Client: Which surface does this nanobody cover on its target, the plasmid stabilization system protein from Alteromonadaceae?

The target sequence is: MPVYRLTNAADEDLEKIIRYGIRHFGESSAIEFYEGLLSVLNAITNSPDQYPFAFTAHEKFQKAVYESYAVFFVQKPEYIEITRVLRKENYNQLLD

The starting binder is: EVQLVESGGGLVQAGGSLRLSCVASGITYDPHGMAWYRQPPGNERDWVATILGGVPLYADSVKGRFTVSRDNAKNTLYLQMNSLEPEDTATYYCWDMPSQIWGQGTLVTVSS

Here is the predicted structure of the unmutated complex.
């Protein structure tokens, strides 16, 4: 069974993605895109160690890519914590 | 194991209302995509409503009459059905996107 939890920030990121998709591509496309994104969350929980690590000055985290988005996460003792879900152009400053 | 149990179905007269519940047990993750489907007698399972995070979406046939919502504290998905019509008669199923698990269904019968 997949075991993940979202931070408040990640939850807000997902809501923005959903609303953006509905507004610009329509409900059917938004549902399909979101299903794919949730599928990536499940894949992370099944094999978290296969995803590359990234660092800031204070934190170590991992990244999974889905379309134009990156899913950021940290492994906790009993679950995977999804910390952010950001468009690629919105997070490059953070990593480098 | 994740299990979904629907309840709240029954017999109701046309124009009436029902509220369906779907209680999720064994959840080990945040539920971020859930849906209601229905299967009319002798027909295929049809999409009714989806909630993606906090964003509800509806099939055209139920817009304005049905409301999907979720109570995270109770791990419960709801479907408020108003202005029911005989064509709404079906077994209603809950579906969870992350786990891809279906509930066993609750029967709604709308009489004229």
């Amino acid at each position: 069974m997949p075991v993940y939890r979202l931070t408040n920030a990640a939850d807000e990121d997902l809501e923005k993605i959903i609303r953006y998709g509905i507004r610009h591509f329509g409900e059917s496309s938004a549902i399909e895109f979101y299903e794919g994104l949730l599928s990536v969350l499940n894949a992370i929980t099944n094999s978290p160690d296969q995803y590359p690590f990234a660092f800031t000055a204070h934190e170590k985290f991992q990244k999974a890519v889905y379309e134009s988005y990156a899913v950021f996460f940290v492994q906790k003792p009993e679950y995977i914590e999804i910390t952010r879900v950001l468009r690629k152009e919105n997070y490059n400053q953070l990593l480098d | 194991e994740v299990q979904l149990v629907e309840s709240g179905g029954g017999l109701v007269q046309a124009g009436g209302s029902l509220r369906l519940s779907c209680v999720a047990s064994g959840i080990t993750y945040d539920p971020h995509g859930m849906a209601w489907y229905r299967q009319p007698p002798g027909n295929e399972r049809d999409w009714v409503a989806t909630i993606l995070g906090g964003v509800p979406l509806y099939a055209d046939s139920v817009k304005g009459r049905f409301t999907v919502s979720r109570d995270n504290a109770k791990n419960t998905l709801y479907l408020q059905m108003n202005s029911l019509e005989p064509e709404d008669t079906a077994t209603y199923y809950c579906w969870d996107m992350p786990s891809q698990i279906w509930g066993q269904g609750t029967l709604v019968t709308v009489s004229s």

Consultant: It covers a mostly helical face, including target I18, I31, Y34 and L38, and reaches the strand at target Y4. Numbering runs sequentially along each chain, without an antibody scheme. All structures and binding changes here are computed predictions, not measurements.

Client: True or false: changing binder Y to L at position 29 and H to N at position 32 improves binding.

Consultant: False, predicted binding is far worse. In CDR1, Y29 rests against target P2 and Y4, while H32 touches target L6 and hydrogen-bonds to D11 and Y34. The variant has no reliable pose, so neither replacement can be singled out. The starting design remains our baseline, the best so far.

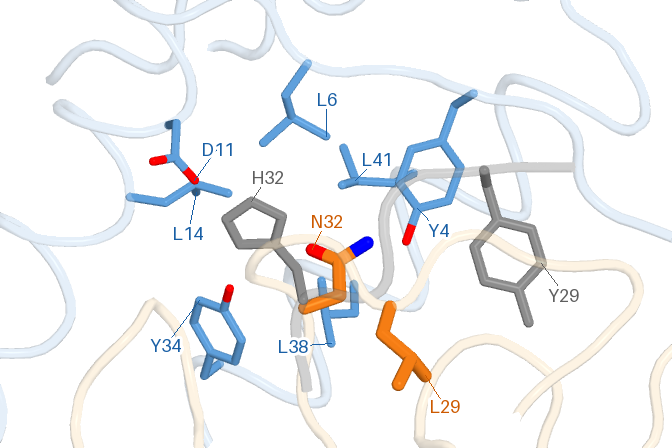
Y to L at position 29 and H to N at position 32 are overlaid on the earlier pose, with old side chains gray, new ones orange, and target residues, including Y4, D11 and Y34, blue. In every panel, a dashed line is a polar contact in that particular model; the text follows the consensus of the predictions, so the two can differ.

Client: After Q to K at position 100, how well does it bind?

Consultant: About as well as before, by prediction, so the baseline stays. In CDR3, Q100 has no stable contact, whereas lysine forms a salt bridge with target E35. A backbone hydrogen bond between binder D30 and target Y4 disappears, perhaps cancelling the gain.

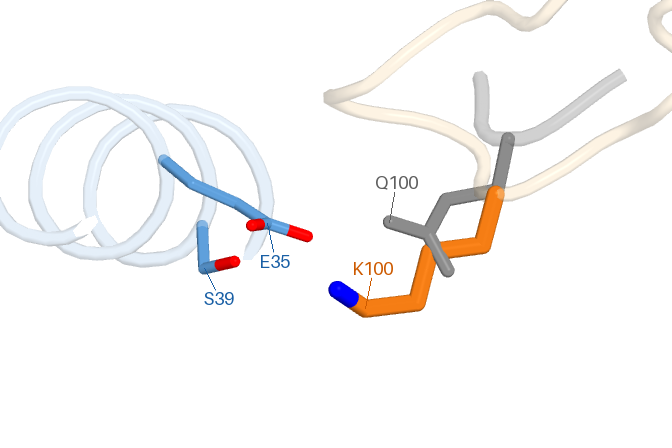
Q to K at position 100 appears with target E35 and S39.

Client: Describe binding with L to K at position 52 and P to T at position 98.

Consultant: It is predicted to be much weaker. L52 in CDR2 nestles against target I18, I31 and Y34, and P98 in CDR3 meets target L38 and N42. The variant cannot be placed confidently. Charged or polar groups may suit these greasy surfaces poorly, and neither replacement is kept.

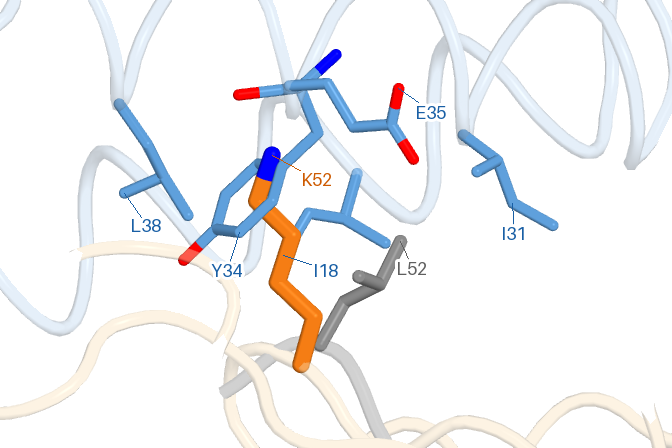
L to K at position 52 is overlaid on the earlier pose near target I18, I31 and Y34.

Client: Would you expect H to N at position 32 with G to P at position 53 to destabilise the complex?

Consultant: No, the model predicts a more stable complex, and this becomes the baseline. N32 gives up histidine's contacts and only grazes target Y34. In CDR2, P53 presses on target I18 and Y34, which glycine merely brushes, and binder G54 gains a backbone hydrogen bond to target R19. Proline may fill space and stiffen the loop, though this pair cannot separate the two effects.

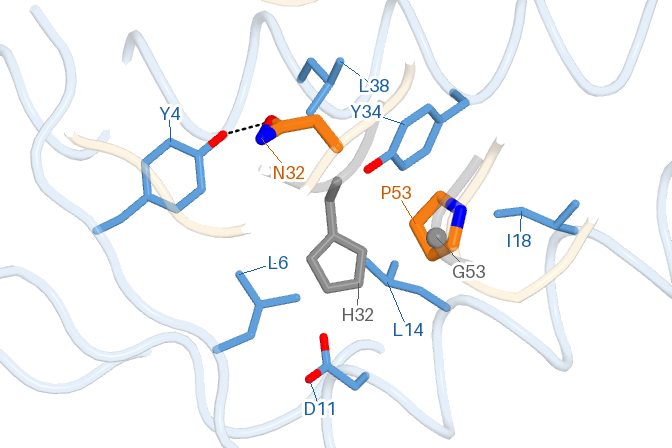
H to N at position 32 and G to P at position 53 appear with target D11, I18 and Y34.

Client: Would Y to N at position 58 hurt how it sticks?

Consultant: No real effect is predicted, and Y58 stays. Either residue at this CDR2 position just skims target E27. Elsewhere, binder N32 gains a backbone hydrogen bond to target Y34, while binder D30 approaches the similarly charged target D11, possibly offsetting it.

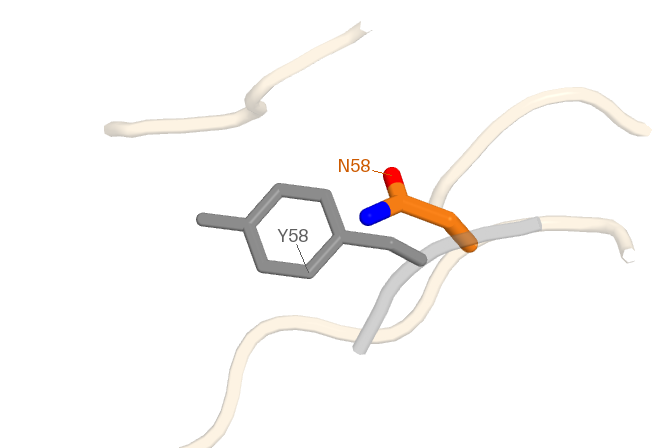
Y to N at position 58 is shown, with no target residue close enough to draw.

Client: True or false: G to S at position 54 with L to F at position 57 outperforms the baseline.

Consultant: False, it is expected to underperform badly and is dropped. In the baseline, the G54 backbone bonds to target R19, and L57 lies against target E27 and I31. No dependable pose emerges, so a loop strained by serine or crowding by phenylalanine are only guesses.

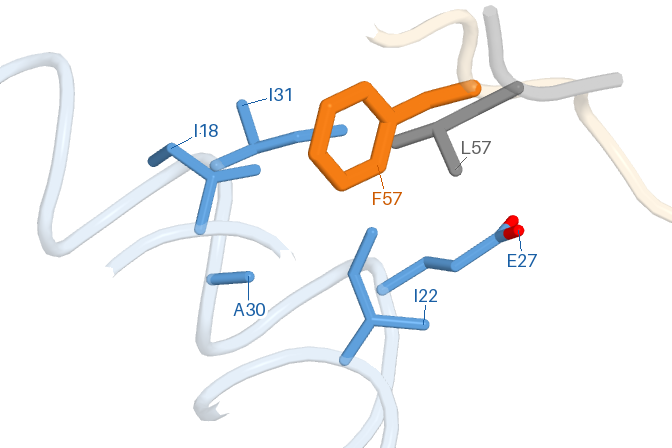
L to F at position 57 appears with target I22, E27 and I31.

Client: How well does it bind after P to F at position 98?

Consultant: Better, according to the prediction, and F98 joins the baseline. Proline here touches only target L38, while phenylalanine also reaches target Y4 and N42. The larger ring plausibly bridges the target's helix and strand.

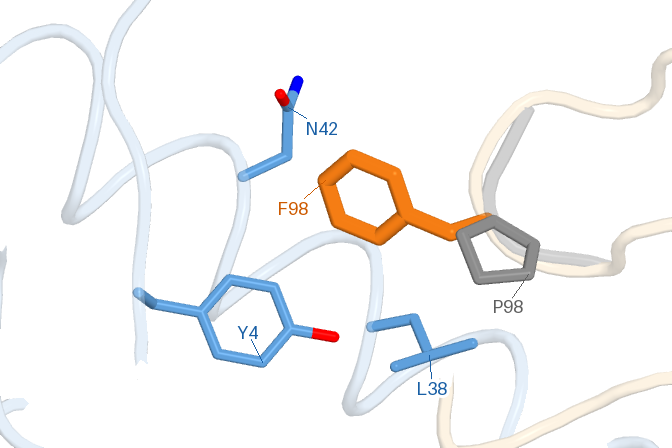
P to F at position 98 appears with target Y4, L38 and N42.

Client: How does F to I at position 98 compare with that baseline?

Consultant: It is modelled to bind more weakly, so F98 stays. Isoleucine retains target Y4 and L38 but misses N42, suggesting that reach matters as well as hydrophobicity.

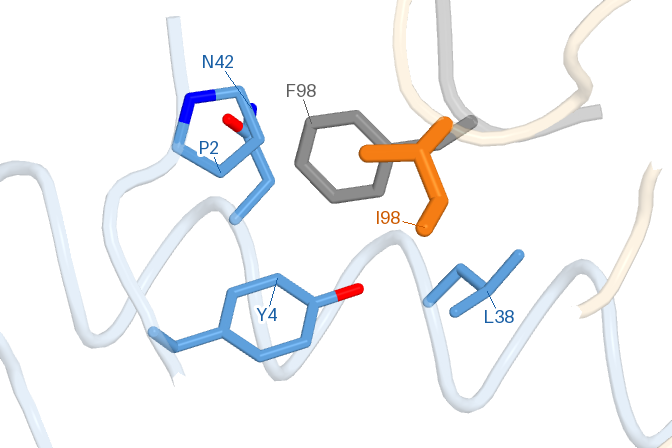
F to I at position 98 appears with target P2, Y4, L38 and N42.

Client: Would M to K at position 97 with F to Q at position 98 destabilise the complex?

Consultant: Yes, severe destabilisation is predicted, and the baseline holds. M97 in CDR3 lies across target Y34, E35 and L38, beside F98 on target Y4, L38 and N42. The variant has no trustworthy pose. Despite the nearby glutamate, this patch may need nonpolar cover, though either replacement could be responsible.

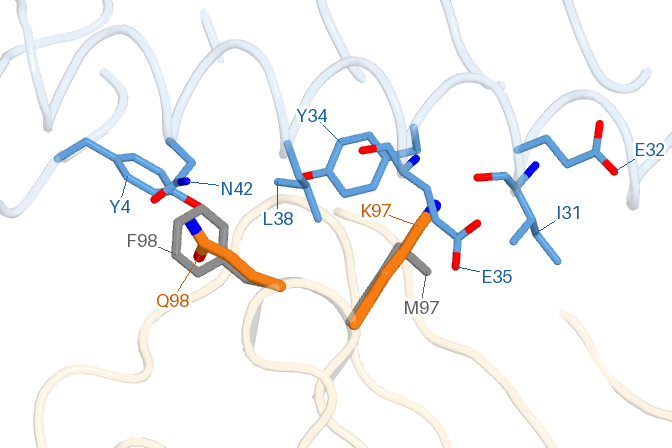
M to K at position 97 and F to Q at position 98 are overlaid on the earlier pose near target Y34, E35, L38 and N42.

Client: Would L to Y at position 52 hurt?

Consultant: Yes, it's predicted to hurt greatly, so L52 stays. Leucine fits among target I18, I31 and Y34, whereas tyrosine leaves the binder's placement uncertain. Its bulky, hydroxyl-bearing ring may not fit there.

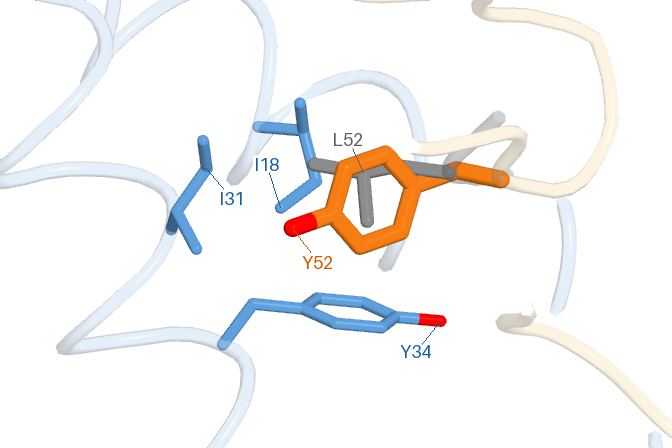
L to Y at position 52 appears with target I18, I31 and Y34.

Client: True or false: P to G at position 53 beats the baseline.

Consultant: False, computed binding is worse, so P53 stays. Glycine barely reaches target I18 and Y34, and binder G54 loses its bond to target R19. Binder F98 also shifts from target L38 to L41. This reversal isolates proline's contribution, which probably combines packing with loop shape.

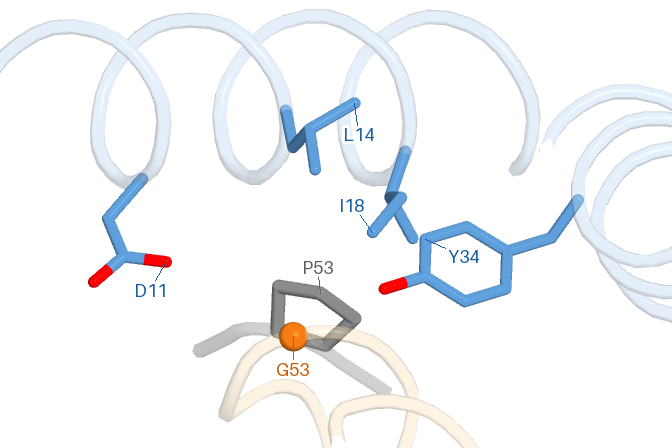
P to G at position 53 appears with target L14, I18 and Y34.

Client: After L to H at position 57, how well does it bind?

Consultant: Far less well in the model, so L57 stays. Leucine contacts target E27 and I31, and histidine yields no convincing pose. A flat, more polar ring may be a poor substitute for a branched aliphatic chain.

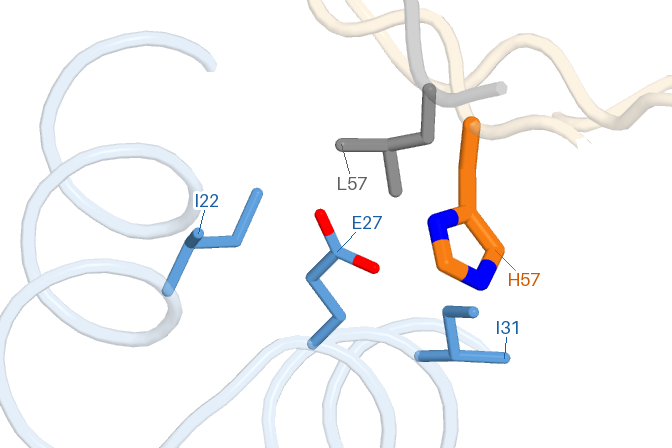
L to H at position 57 appears with target I22, E27 and I31.

Client: Describe binding with L to S at position 52 and V to I at position 55.

Consultant: It is predicted to be far weaker, and neither is kept. In the baseline, L52 covers target I18, I31 and Y34, and V55 touches target I18 and R19. The variant's pose is unresolved. Serine may be too small and polar, but the isoleucine could also contribute.

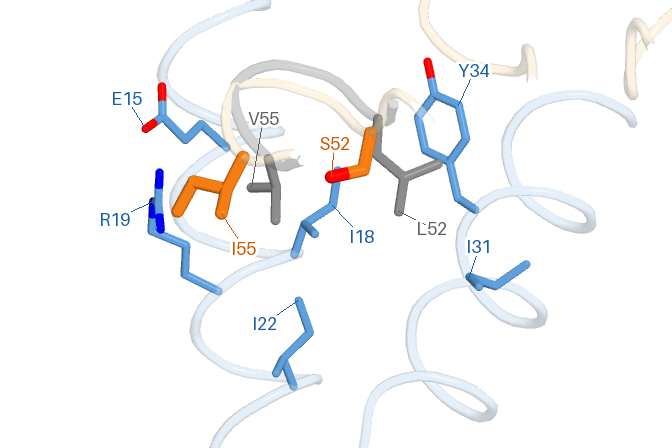
L to S at position 52 and V to I at position 55 are overlaid on the earlier pose near target I18, R19, I31 and Y34.

Client: Would you expect N to I at position 32 with G to L at position 33 to destabilise the complex?

Consultant: Yes, lower stability is expected, so the baseline stands. I32 extends beyond target Y34 to Y4, L6, L14 and L38, while L33, like glycine, makes only glancing contact. However, binder L52 loses target I31, P53 loses target I18, and M97 loses target Y34. Added CDR1 bulk seems to displace the other loops.

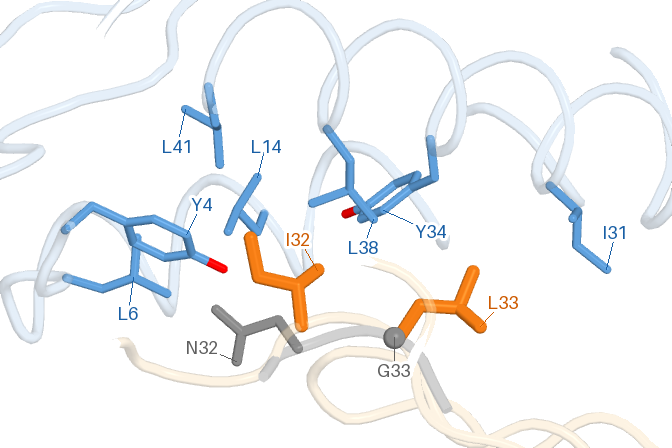
N to I at position 32 and G to L at position 33 appear with target L6, L14, Y34 and L38.

Client: Would Y to L at position 29 with Q to K at position 100 hurt?

Consultant: No, it's predicted to help, and both enter the baseline. L29 gives up tyrosine's contact with target Y4, and K100, unlike glutamine, brushes target E35 and S39. Binder D30 gains a hydrogen bond to target Y4, and binder T28 and W47 settle against target P2 and I31, respectively. Meanwhile V55 loses target I18 and R19, and M97 loses target L38. These mixed shifts don't clearly explain the gain.

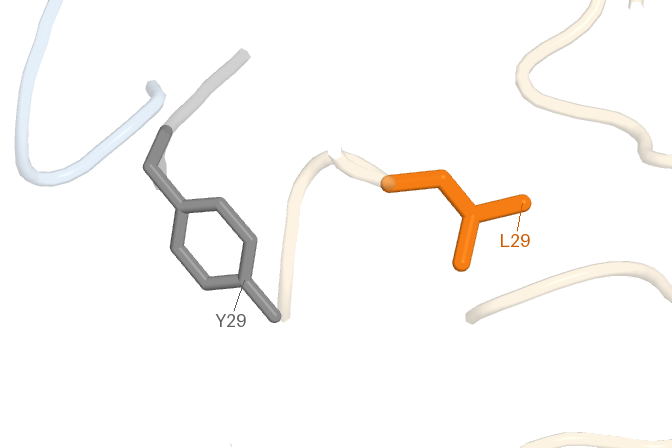
Y to L at position 29 is shown with the old binder overlaid on the new pose and no target residue close enough to draw.

Client: True or false: P to T at position 56 outperforms the baseline.

Consultant: True, predicted binding improves, and T56 is kept. Neither residue holds a lasting target contact, but binder T50 now meets target I31 and M97 regains target L38. The effect is presumably indirect, perhaps through CDR2's shape.

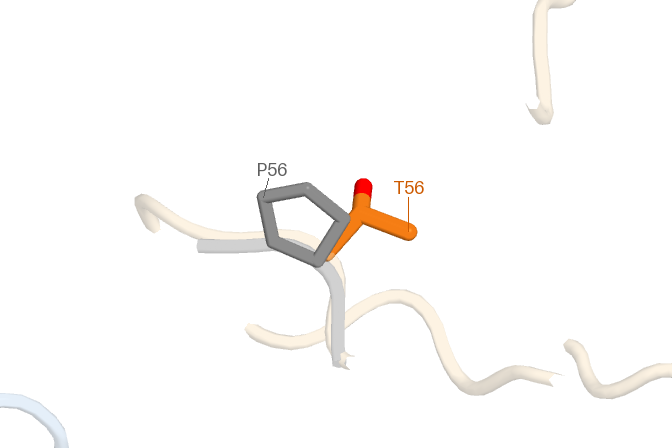
P to T at position 56 is shown, with no target residue close enough to draw.

Client: Which design is best overall?

Consultant: That variant, which carries L29, N32, P53, T56, F98 and K100. It is predicted to bind far better than the start, with a confidently modelled interface.

Its sequence is: EVQLVESGGGLVQAGGSLRLSCVASGITLDPNGMAWYRQPPGNERDWVATILPGVTLYADSVKGRFTVSRDNAKNTLYLQMNSLEPEDTATYYCWDMFSKIWGQGTLVTVSS

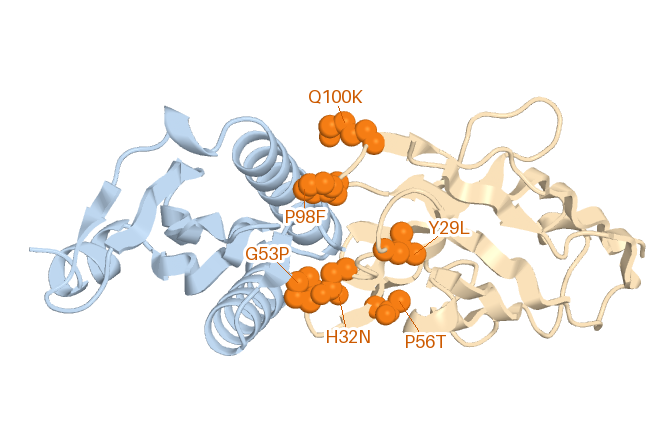
The whole final complex shows the target in pale blue and the binder in pale orange, with side chains that differ from the start as orange spheres.

Client: So what does this target want from a binder?

Consultant: The predictions favor closely fitted nonpolar side chains. In CDR2, that means leucine at 52 and proline at 53 over target I18 and Y34, plus leucine at 57 against target I22, E27 and I31. In CDR3, it means methionine at 97 across target Y34 and L38, and phenylalanine at 98 reaching target Y4 and N42. Around the edge, binder T28, D30 and K100 hydrogen-bond to target M1, Y4 and S39, respectively, while threonine at 56 seems to help indirectly.

They disfavor tyrosine at 52, glycine at 53, histidine at 57, and the smaller proline or isoleucine at 98. Paired replacements also caution, less specifically, against polar or charged residues at 52, 97 and 98, and against combined bulk at 32 and 33, where new contacts come at the expense of central packing.